The surface this antibody Fv covers on its target, a monooxygenase from Alcaligenaceae, is formed mainly by two helical stretches and neighboring loops, with charged side chains scattered among nonpolar ones. All structures and binding outcomes here come from computation, with no experimental measurement behind them.

The target sequence is MHLTITKFQVSPHLTEADVVSMFEQSTERYAQIPGLLAKHYFVGPGRQAGGVYLWENEAQAKAVLGAEFAEAIRQRFGSAPTVESMYCPLSLDNARRSVRIA

The starting design is VH: QVQLVESGGGLVKPGGSLRLSCAASGFTFSNYSMNWVRQAPGKGLEWVGRIKSEVLRYTTDHAAPVKGRFAISRDDSENTLYLQMNSLKTEDTAVYYCTTQGYDKVGGFSVGLDVWGQGTMVTVSS VL: DIQMTQSPSSLSASVGDRVTITCRAGQSKSIDVNWYQQKPGKAPKLLIYATDKLQSGVPSRFSGSGSGTDFTLTISSLQREDFATYYCQQDIFGTSFGGGTKVEIK

The two are predicted to dock like this:
């Protein structure tokens, strides 16, 4: 499995409610992306926002989180995202009582 | 090929009711938010409402002029979108289109109304 | 919802002309604009999404631009099949259409 974390700064013209609404809008598409196992959207301090993604493999993450994605985030939120990539050997989901092993 | 076909339009008196249907084919209907858009004769486009997919629990939203009078529903097993119109007014006279919500391939943001049906005419007249 | 004001409401042009249609948002928020073409008796057709991106199958003579509150659809060399009504739309903060621009043959 592969984990990615995206982070960006939110334009001062957007409220937190605006950001959450824009995140909700995207969920139908992300629910259909092959190999995306889970995504957590976040809003953090200092106008930071982003997502945590769990993927079946790195190739699927790279197919989605490239330059086109960066442009989409810049256009909608006002800044280009940083993208961190990590090997994910193990995933635990207590709410679903499941464990995934890489 | 992706296709949307509206039906159920016609003449109805003010205060009456009508149900529109939209038959979908050529795509996985259950994965998409669906919209209704109307156009009065000689006028512009007006969004009526949206119903979200199953993953977003079929939540609905409506334009202010129709809120409380119109109800959007869907039957994913029949690939069909519905618009129930109650307490109809003469200002509801329009061609009614069903359309899919588009999204960009990587960001997941809304990118407009991608696929449109041919429309069905609703005339509200005494 | 963000009110979208489209101008002009109509224009006359000849084949080969460069045509520019504008759309103004009533609020200064980060939005993108979509553009639709509609011919008489037909459903609208999506042309441009995310301000400047061409929908599949749309000729390259169509282009979109803009930011902030001001957005533009440009047809670089008008063709006979381009005589239609054009609508702008935003769907980031609610859903709203402009009033339309009818492009007529001169």
């Amino acid at each position: 499995m592969h984990l990615t974390i995206t982070k960006f700064q939110v334009s001062p013209h957007l409220t937190e409610a605006d950001v959450v609404s824009m995140f909700e809008q995207s969920t139908e598409r992300y629910a259909q992306i092959p190999g995306l196992l889970a995504k957590h959207y976040f809003v953090g301090p200092g106008r930071q926002a982003g997502g945590v993604y769990l993927w079946e493999n790195e190739a699927q993450a790279k197919a989605v989180l490239g330059a086109e994605f960066a442009e989409a985030i810049r256009q909608r939120f006002g800044s280009a995202p940083t993208v961190e990539s990590m090997y994910c050997p193990l995933s635990l989901d207590n709410a679903r009582r499941s464990v995934r092993i890489a | 090929q992706v296709q949307l076909v509206e039906s159920g339009g016609g003449l109805v008196k003010p205060g009456g009711s009508l149900r529109l249907s939209c038959a979908a084919s050529g795509f996985t209907f259950s994965n998409y938010s669906m919209n209704w858009v109307r156009q009065a004769p000689g006028k512009g486009l007006e969004w009526v409402g949206r119903i979200k997919s199953e993953v977003l629990r079929y939540t609905t939203d409506h334009a202010a002029p129709v809120k409380g009078r119109f109800a959007i529903s869907r039957d994913d097993s029949e690939n069909t979108l519905y618009l129930q119109m109650n307490s109809l007014k003469t200002e509801d006279t329009a061609v009614y289109y069903c359309t899919t919500q588009g999204y960009d391939k990587v960001g997941g943001f809304s990118v407009g109304l991608d696929v449109w049906g041919q429309g069905t005419m609703v005339t509200v007249s005494s | 919802d963000i009110q979208m004001t489209q101008s002009p409401s109509s224009l006359s042009a000849s084949v080969g002309d460069r045509v520019t249609i504008t759309c103004r948002a009533g609020q200064s928020k980060s939005i993108d604009v979509n553009w639709y073409q509609q011919k008489p008796g037909k459903a609208p057709k999506l042309l441009i999404y995310a301000t400047d991106k061409l929908q599949s199958g749309v000729p390259s003579r169509f282009s979109g631009s803009g930011s902030g509150t001001d957005f533009t659809l440009t047809i670089s060399s008008l063709q006979r099949e381009d005589f239609a009504t054009y609508y702008c739309q935003q769907d980031i903060f609610g859903t709203s259409f402009g009033g339309g621009t009818k492009v007529e043959i001169k």

The prefixes H: and L: mark the antibody's heavy and light chains, each numbered sequentially, and target residues have no prefix. Each round is compared with the parent sequence, the best design up to that point.

What does L:D32L do, replacing a CDR-L1 aspartate that forms a salt bridge with Arg76? It outperforms the start in silico and becomes the parent sequence. The leucine lies against Gln75 and Arg76, while H:Ser110 loses its backbone hydrogen bond to Arg76. A neutral side chain may suit this spot because burying a charge can cost more than a salt bridge repays.

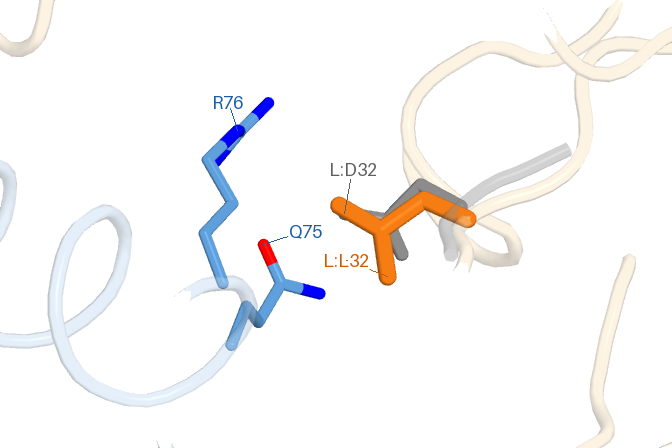
L:D32L is shown beside Gln75 and Arg76, with the old side chain gray, the new one orange and target residues blue. Only one of the repeated predictions is pictured each time, with dashes for its possible hydrogen bonds; the text follows the consensus of the predictions, so the two can differ.

How do H:K52W, H:Y103F and L:S30F fare, when the lysine pairs with Glu24, the tyrosine hydrogen-bonds to Glu28 and the serine grazes Ser11, His13 and Arg76? Together they underperform in silico. The tryptophan meets Gln25 and Glu28, H:Phe103 keeps only Arg29, and L:Phe30 spreads across Ser11, Leu14 and Gln75 through Gly78. The added packing may not repay the lost salt bridge and hydrogen bond.

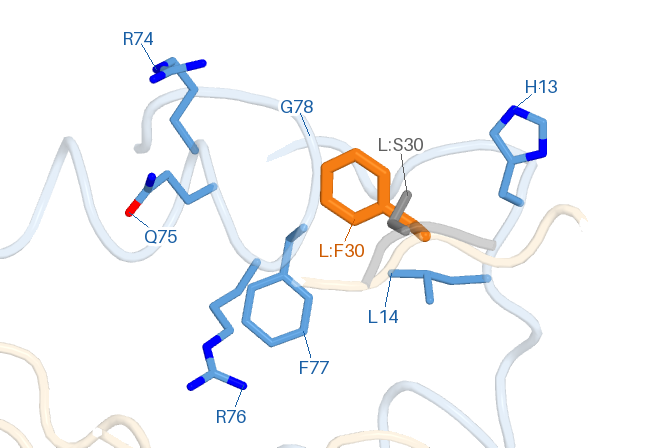
L:S30F is shown with His13, Leu14 and Arg74 through Gly78.

What if H:Y103F comes with H:K105H and L:F93Y, changing the tyrosine at Glu28, a lysine with a backbone hydrogen bond to Arg29 and a ring against Leu14 and Asp18? This variant underperforms the parent sequence in silico. The histidine keeps the backbone bond, and L:Tyr93 hydrogen-bonds to Asp18 but leaves Leu14. H:Phe103 again loses Glu28, a possible shared cause.

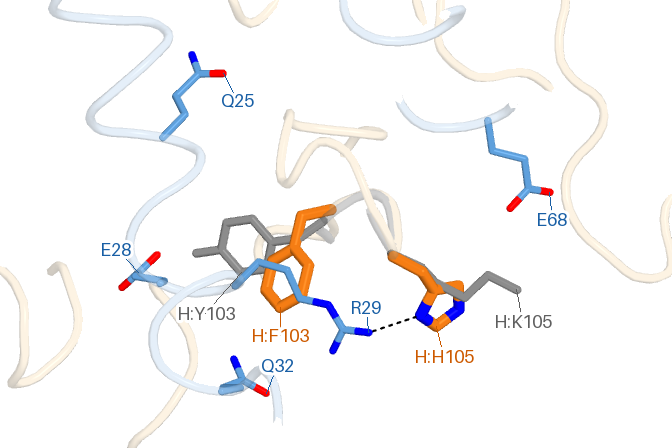
H:Y103F and H:K105H are shown near Glu28, Arg29 and Gln32.

What follows from H:S53N, H:V106I and L:A50Y? The serine hydrogen-bonds to Glu28, the valine rests against Val64, Glu68 and Phe69, and the alanine makes a backbone hydrogen bond to Gln75. In silico, the trio underperforms by a wide margin. No reliable binding arrangement is predicted, so crowding by the larger side chains is only a guess.

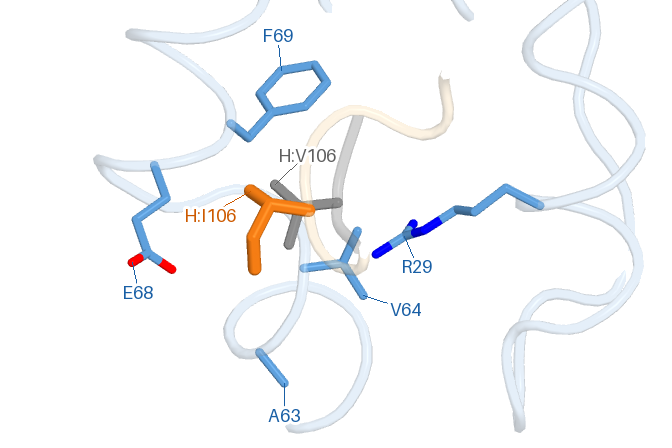
H:V106I is shown near Arg29, Val64, Glu68 and Phe69.

How does CDR-H3 respond to H:Y103F, H:D104N and H:G108R, which alter the tyrosine at Glu28, an aspartate near the like-charged Glu68 and a glycine skimming Gln25, Ser26, Arg29 and Tyr30? The design underperforms heavily in silico. Its placement is too uncertain to read contacts from, though arginine may be hard to accommodate where glycine sat.

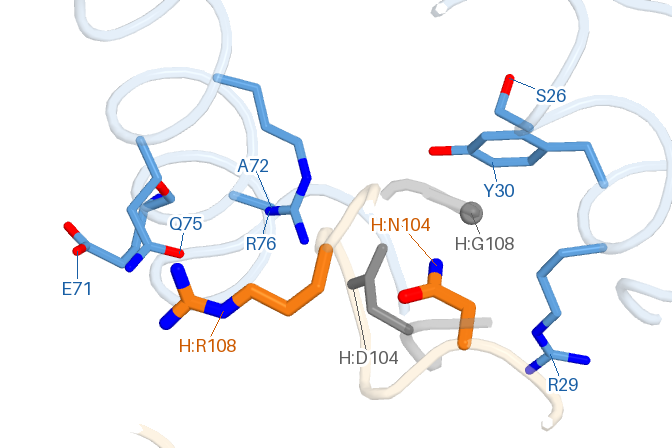
H:G108R and H:D104N, laid onto the earlier design's pose, are shown near Ser26, Arg29, Tyr30 and Arg76.

What about H:Y103E, H:G112Y and L:L32D, replacing the tyrosine at Glu28 and Arg29, a glycine with no lasting target contact and the leucine at Gln75 and Arg76? The result greatly underperforms in silico. The Arg76 salt bridge returns, H:Tyr112 finds no partner, and H:Glu103 hydrogen-bonds to the Arg29 backbone. Putting an acid beside Glu28 and undoing the first round's gain may both hurt.

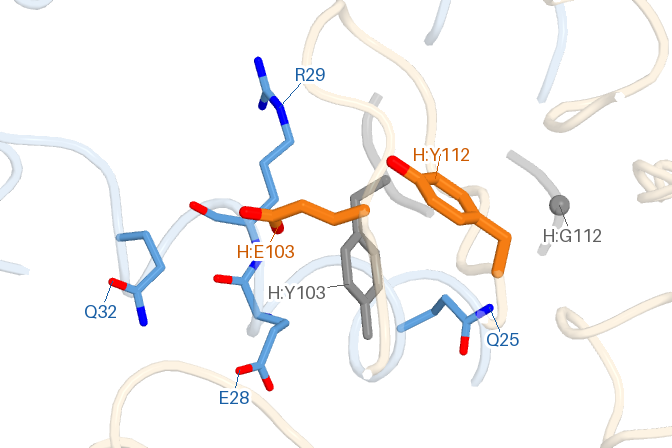
H:Y103E and H:G112Y are shown with Gln25, Glu28, Arg29 and Gln32.

What happens when H:V55A alone trims the CDR-H2 valine resting against Ala31? It underperforms in silico. Alanine hardly reaches Ala31, suggesting that this small nonpolar contact is useful.

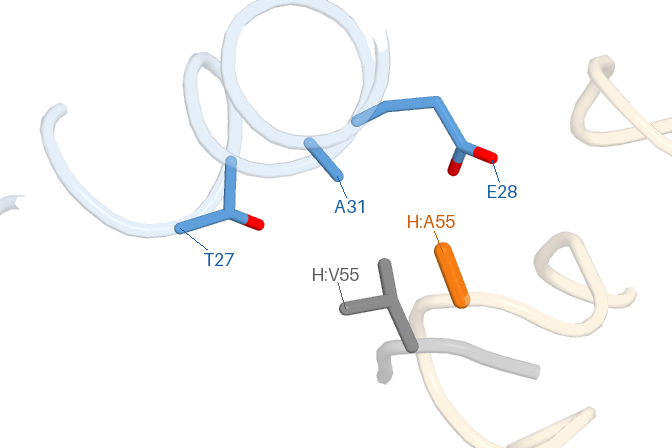
H:V55A is shown near Thr27, Glu28 and Ala31.

How do H:S53N, H:F109L and L:D91A work together? The serine bonds to Glu28, the phenylalanine nestles among Ala72, Ile73, Arg76 and Phe77, and the aspartate brushes Gln25. They underperform severely in silico. L:Ala91 gains a backbone hydrogen bond to Gln25, but the asparagine loses the Glu28 bonds and the leucine retains only Arg76. Either loss could contribute.

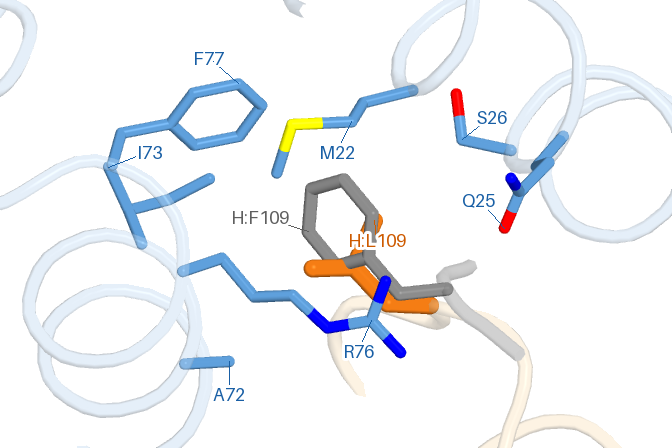
H:F109L is shown among Met22, Ala72, Ile73, Arg76 and Phe77.

What does L:A50Y do on its own, at the CDR-L2 alanine with a backbone bond to Gln75? It underperforms the parent sequence in silico. The tyrosine leans on Arg76, but the Gln75 bond disappears and H:Phe109 loses Ala72. The bulky ring may disturb the neighboring fit.

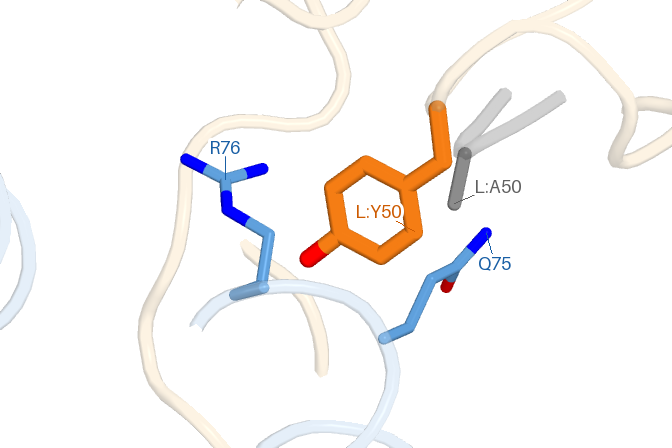
L:A50Y is shown beside Gln75 and Arg76.

What comes of H:V55R, H:Y103F and H:D104Y, at the valine on Ala31, the tyrosine on Glu28 and Arg29, and the aspartate near Glu68? This combination underperforms sharply in silico. The arginine keeps Ala31 and H:Tyr104 reaches Arg29 and Ile33, but H:Phe103 disengages. Backbone bonds from H:Lys105 to Arg29 and H:Val106 to Tyr30 also vanish, suggesting a displaced loop.

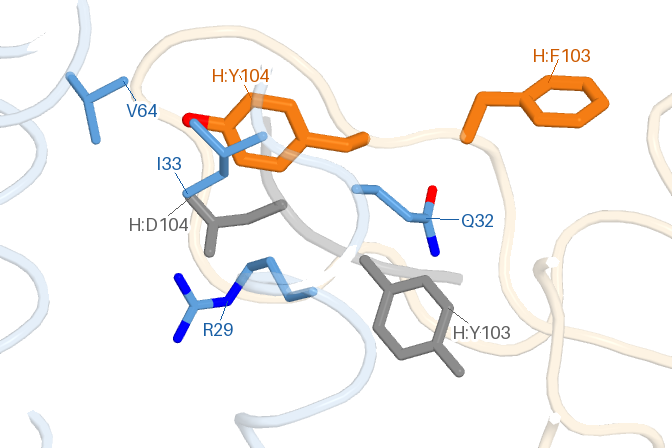
H:D104Y and H:Y103F are shown near Arg29, Gln32 and Ile33, with the old binder laid onto the new pose.

What is the effect of H:Y103D alone, removing the ring that meets Glu28 and Arg29? In silico, it underperforms. The aspartate touches only Arg29, and a new salt bridge between H:Asp104 and Arg76 does not rescue the design. As with glutamate here, repulsion from Glu28 is a plausible cost.

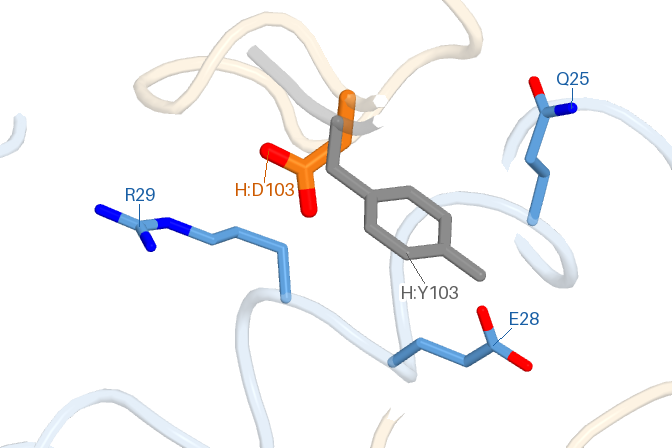
H:Y103D is shown with Gln25, Glu28 and Arg29.

What does H:F109R make of the site lined by Ala72, Ile73, Arg76 and Phe77? This substitution underperforms in silico. Arginine touches Ala72 and hydrogen-bonds to Gln75 but gives up the rest of the lining. A largely nonpolar site bordered by Arg76 probably suits phenylalanine better than a positive charge.

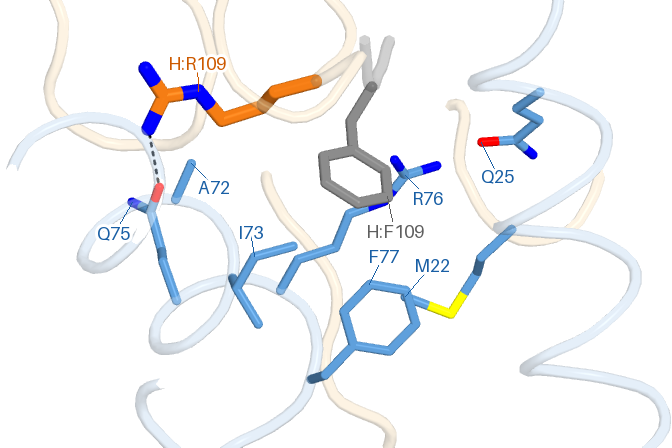
H:F109R is shown among Ala72, Ile73, Gln75, Arg76 and Phe77.

How do H:S33A, H:V106I and H:G108N compare with the serine bonded to Glu28, the valine against Val64, Glu68 and Phe69, and the glycine skimming Arg29 and Tyr30? The set underperforms in silico. Alanine loses the Glu28 bonds, isoleucine keeps only Glu68, and asparagine makes just glancing contacts. H:Lys105 also loses its Arg29 bond, so extra bulk may be shifting CDR-H3.

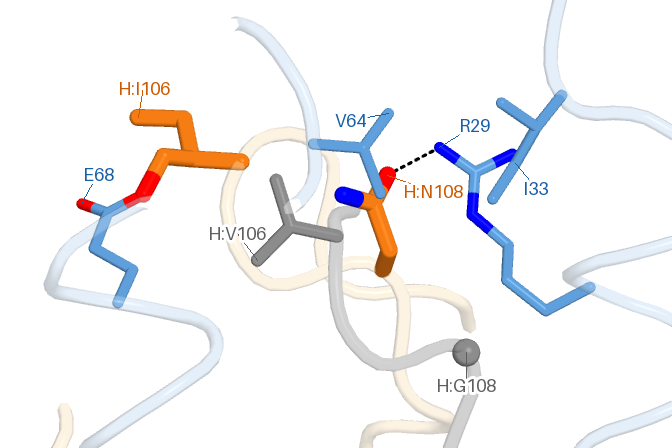
H:V106I and H:G108N are shown near Arg29, Val64 and Glu68, with the old binder laid onto the new pose.

What about H:N31R, H:F109Y and L:F93V, changing an asparagine with a backbone bond to Gln32, the ring beside Ile73 and Phe77, and the ring against Leu14 and Asp18? These too underperform in silico. The arginine touches Gln32 without that bond, the tyrosine trades Ala72 for Met22 and Ser26, and the valine scarcely reaches Asp18. Since H:Tyr109 stays well seated, the cost may lie elsewhere.

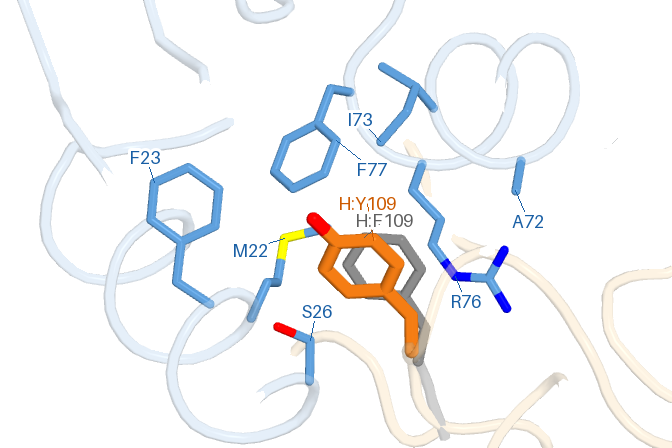
H:F109Y is shown among Met22, Ser26, Ile73, Arg76 and Phe77.

Where do H:V55N, H:K105Q and H:V111W lead, starting from the valine on Ala31, the lysine with a backbone bond to Arg29 and a valine grazing Arg76? The variant underperforms in silico. Asparagine adds a hydrogen bond to the Ala31 backbone and glutamine adds one to Arg29, while tryptophan makes no lasting contact. These contacts do not readily explain the decline.

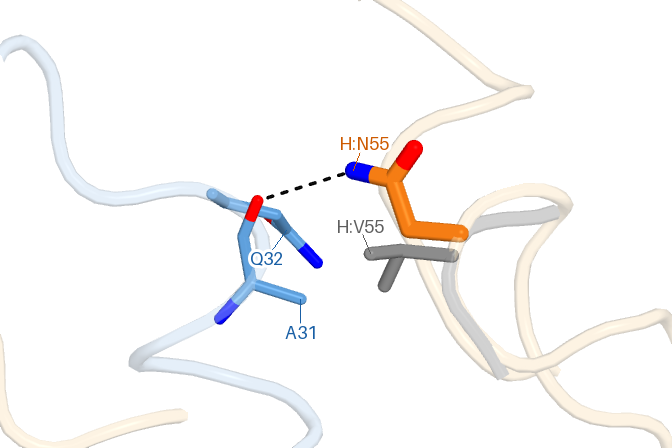
H:V55N is shown near Ala31 and Gln32, with the old binder laid onto the new pose.

How does CDR-L1 take L:S28D, L:S30R and L:L32Q, where both serines brush His13 and the leucine lies against Gln75 and Arg76? The trio outperforms in silico and becomes the parent sequence. The aspartate hydrogen-bonds to His13, the arginine bonds to the backbone of Arg74 and Gln75, and the glutamine stays against Arg76. Arginine is well suited to the exposed carbonyls at a helix end, though its share of the gain is not isolated.

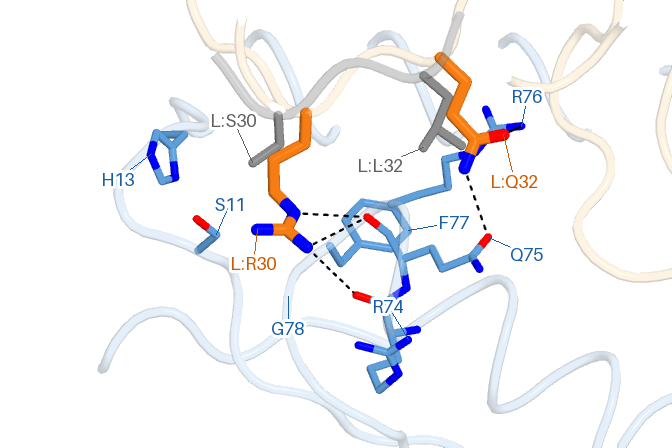
L:S30R and L:L32Q are shown with His13 and Arg74 through Gly78.

What do H:Y32S, H:S33V and H:G112W bring, replacing a tyrosine grazing Glu28, a serine hydrogen-bonded to it and a glycine without steady target contact? Together they outperform in silico and are carried forward. Only the valine touches the target, at Glu28. H:Gln101 gains a hydrogen bond to Glu28 and H:Gly107 a backbone bond to Tyr30, while H:Asn31 leaves Gln32 and H:Ser53 loses a Glu28 bond. The benefit may come indirectly, from reseated loops.

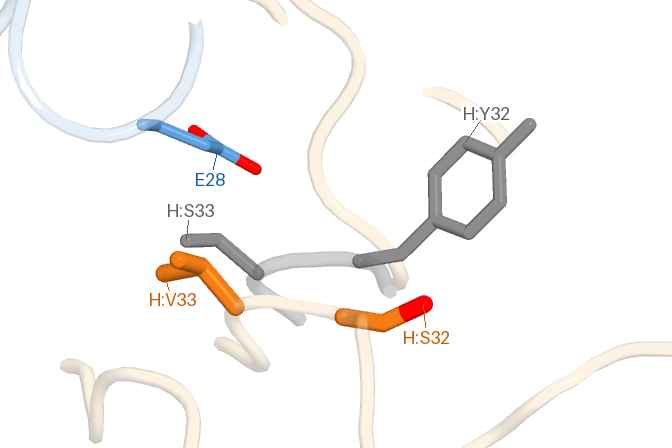
H:S33V and H:Y32S are shown near Glu28.

What happens with H:Y103K, H:V106R and H:S110D, at the tyrosine on Glu28 and Arg29, the valine on Glu68 and a serine hydrogen-bonded to Arg76? The variant roughly matches the parent sequence in silico and is not kept. The aspartate forms a salt bridge with Arg76 and the arginine meets Glu68 and Ala72, but the lysine only skims Gln32 and H:Gln101 loses Glu28. Gains and losses may cancel.

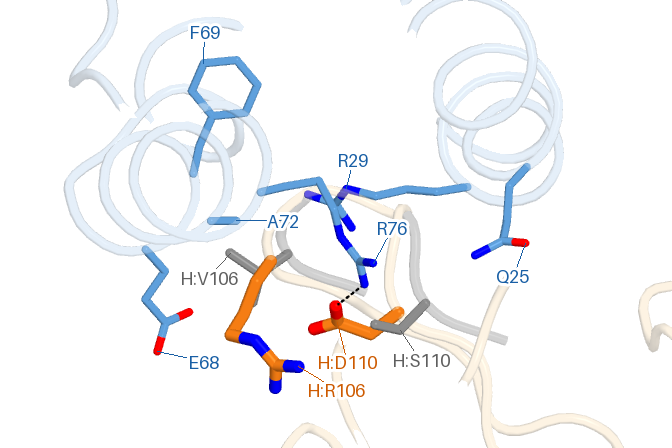
H:V106R and H:S110D are shown with Glu68, Phe69, Ala72 and Arg76.

Which design comes out on top? It is the one from round 17, carrying H:Y32S, H:S33V, H:G112W, L:S28D, L:S30R and L:D32Q. It far outperforms the start in silico and has a confidently predicted interface.

Its sequence is VH: QVQLVESGGGLVKPGGSLRLSCAASGFTFSNSVMNWVRQAPGKGLEWVGRIKSEVLRYTTDHAAPVKGRFAISRDDSENTLYLQMNSLKTEDTAVYYCTTQGYDKVGGFSVWLDVWGQGTMVTVSS VL: DIQMTQSPSSLSASVGDRVTITCRAGQDKRIQVNWYQQKPGKAPKLLIYATDKLQSGVPSRFSGSGSGTDFTLTISSLQREDFATYYCQQDIFGTSFGGGTKVEIK

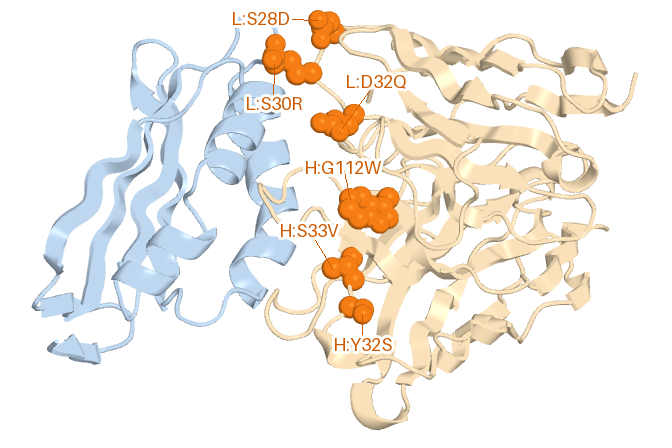
The final complex is shown with the target pale blue, the binder pale orange and side chains that differ from the start as orange spheres.

What does this target want from a binder? The predictions favor phenylalanine at H:109, seated among Met22, Ser26, Ile73, Arg76 and Phe77, with nonpolar L:Ile92 and L:Phe93 covering Met22 nearby. Around Glu28, they favor neutral partners: H:Gln101 donates a hydrogen bond while H:Val33, H:Leu56 and H:Tyr103 supply packing. CDR-H3 also makes backbone bonds to Gln25, Arg29 and Tyr30, and its best modelled form keeps glycines at H:107 and H:108.

On the light chain, the favored combination is aspartate at L:28 for His13, lysine at L:29 for Asp18, arginine at L:30 for the backbone of Arg74 through Arg76, and a neutral residue at L:32. Arg76 finds its partners in L:Asp91 and H:Ser110.

Single substitutions argue against aspartate at H:103, arginine at H:109, alanine at H:55 and tyrosine at L:50. Preferences drawn from combined substitutions are less certain, and an added salt bridge or hydrogen bond does not by itself ensure better predicted binding.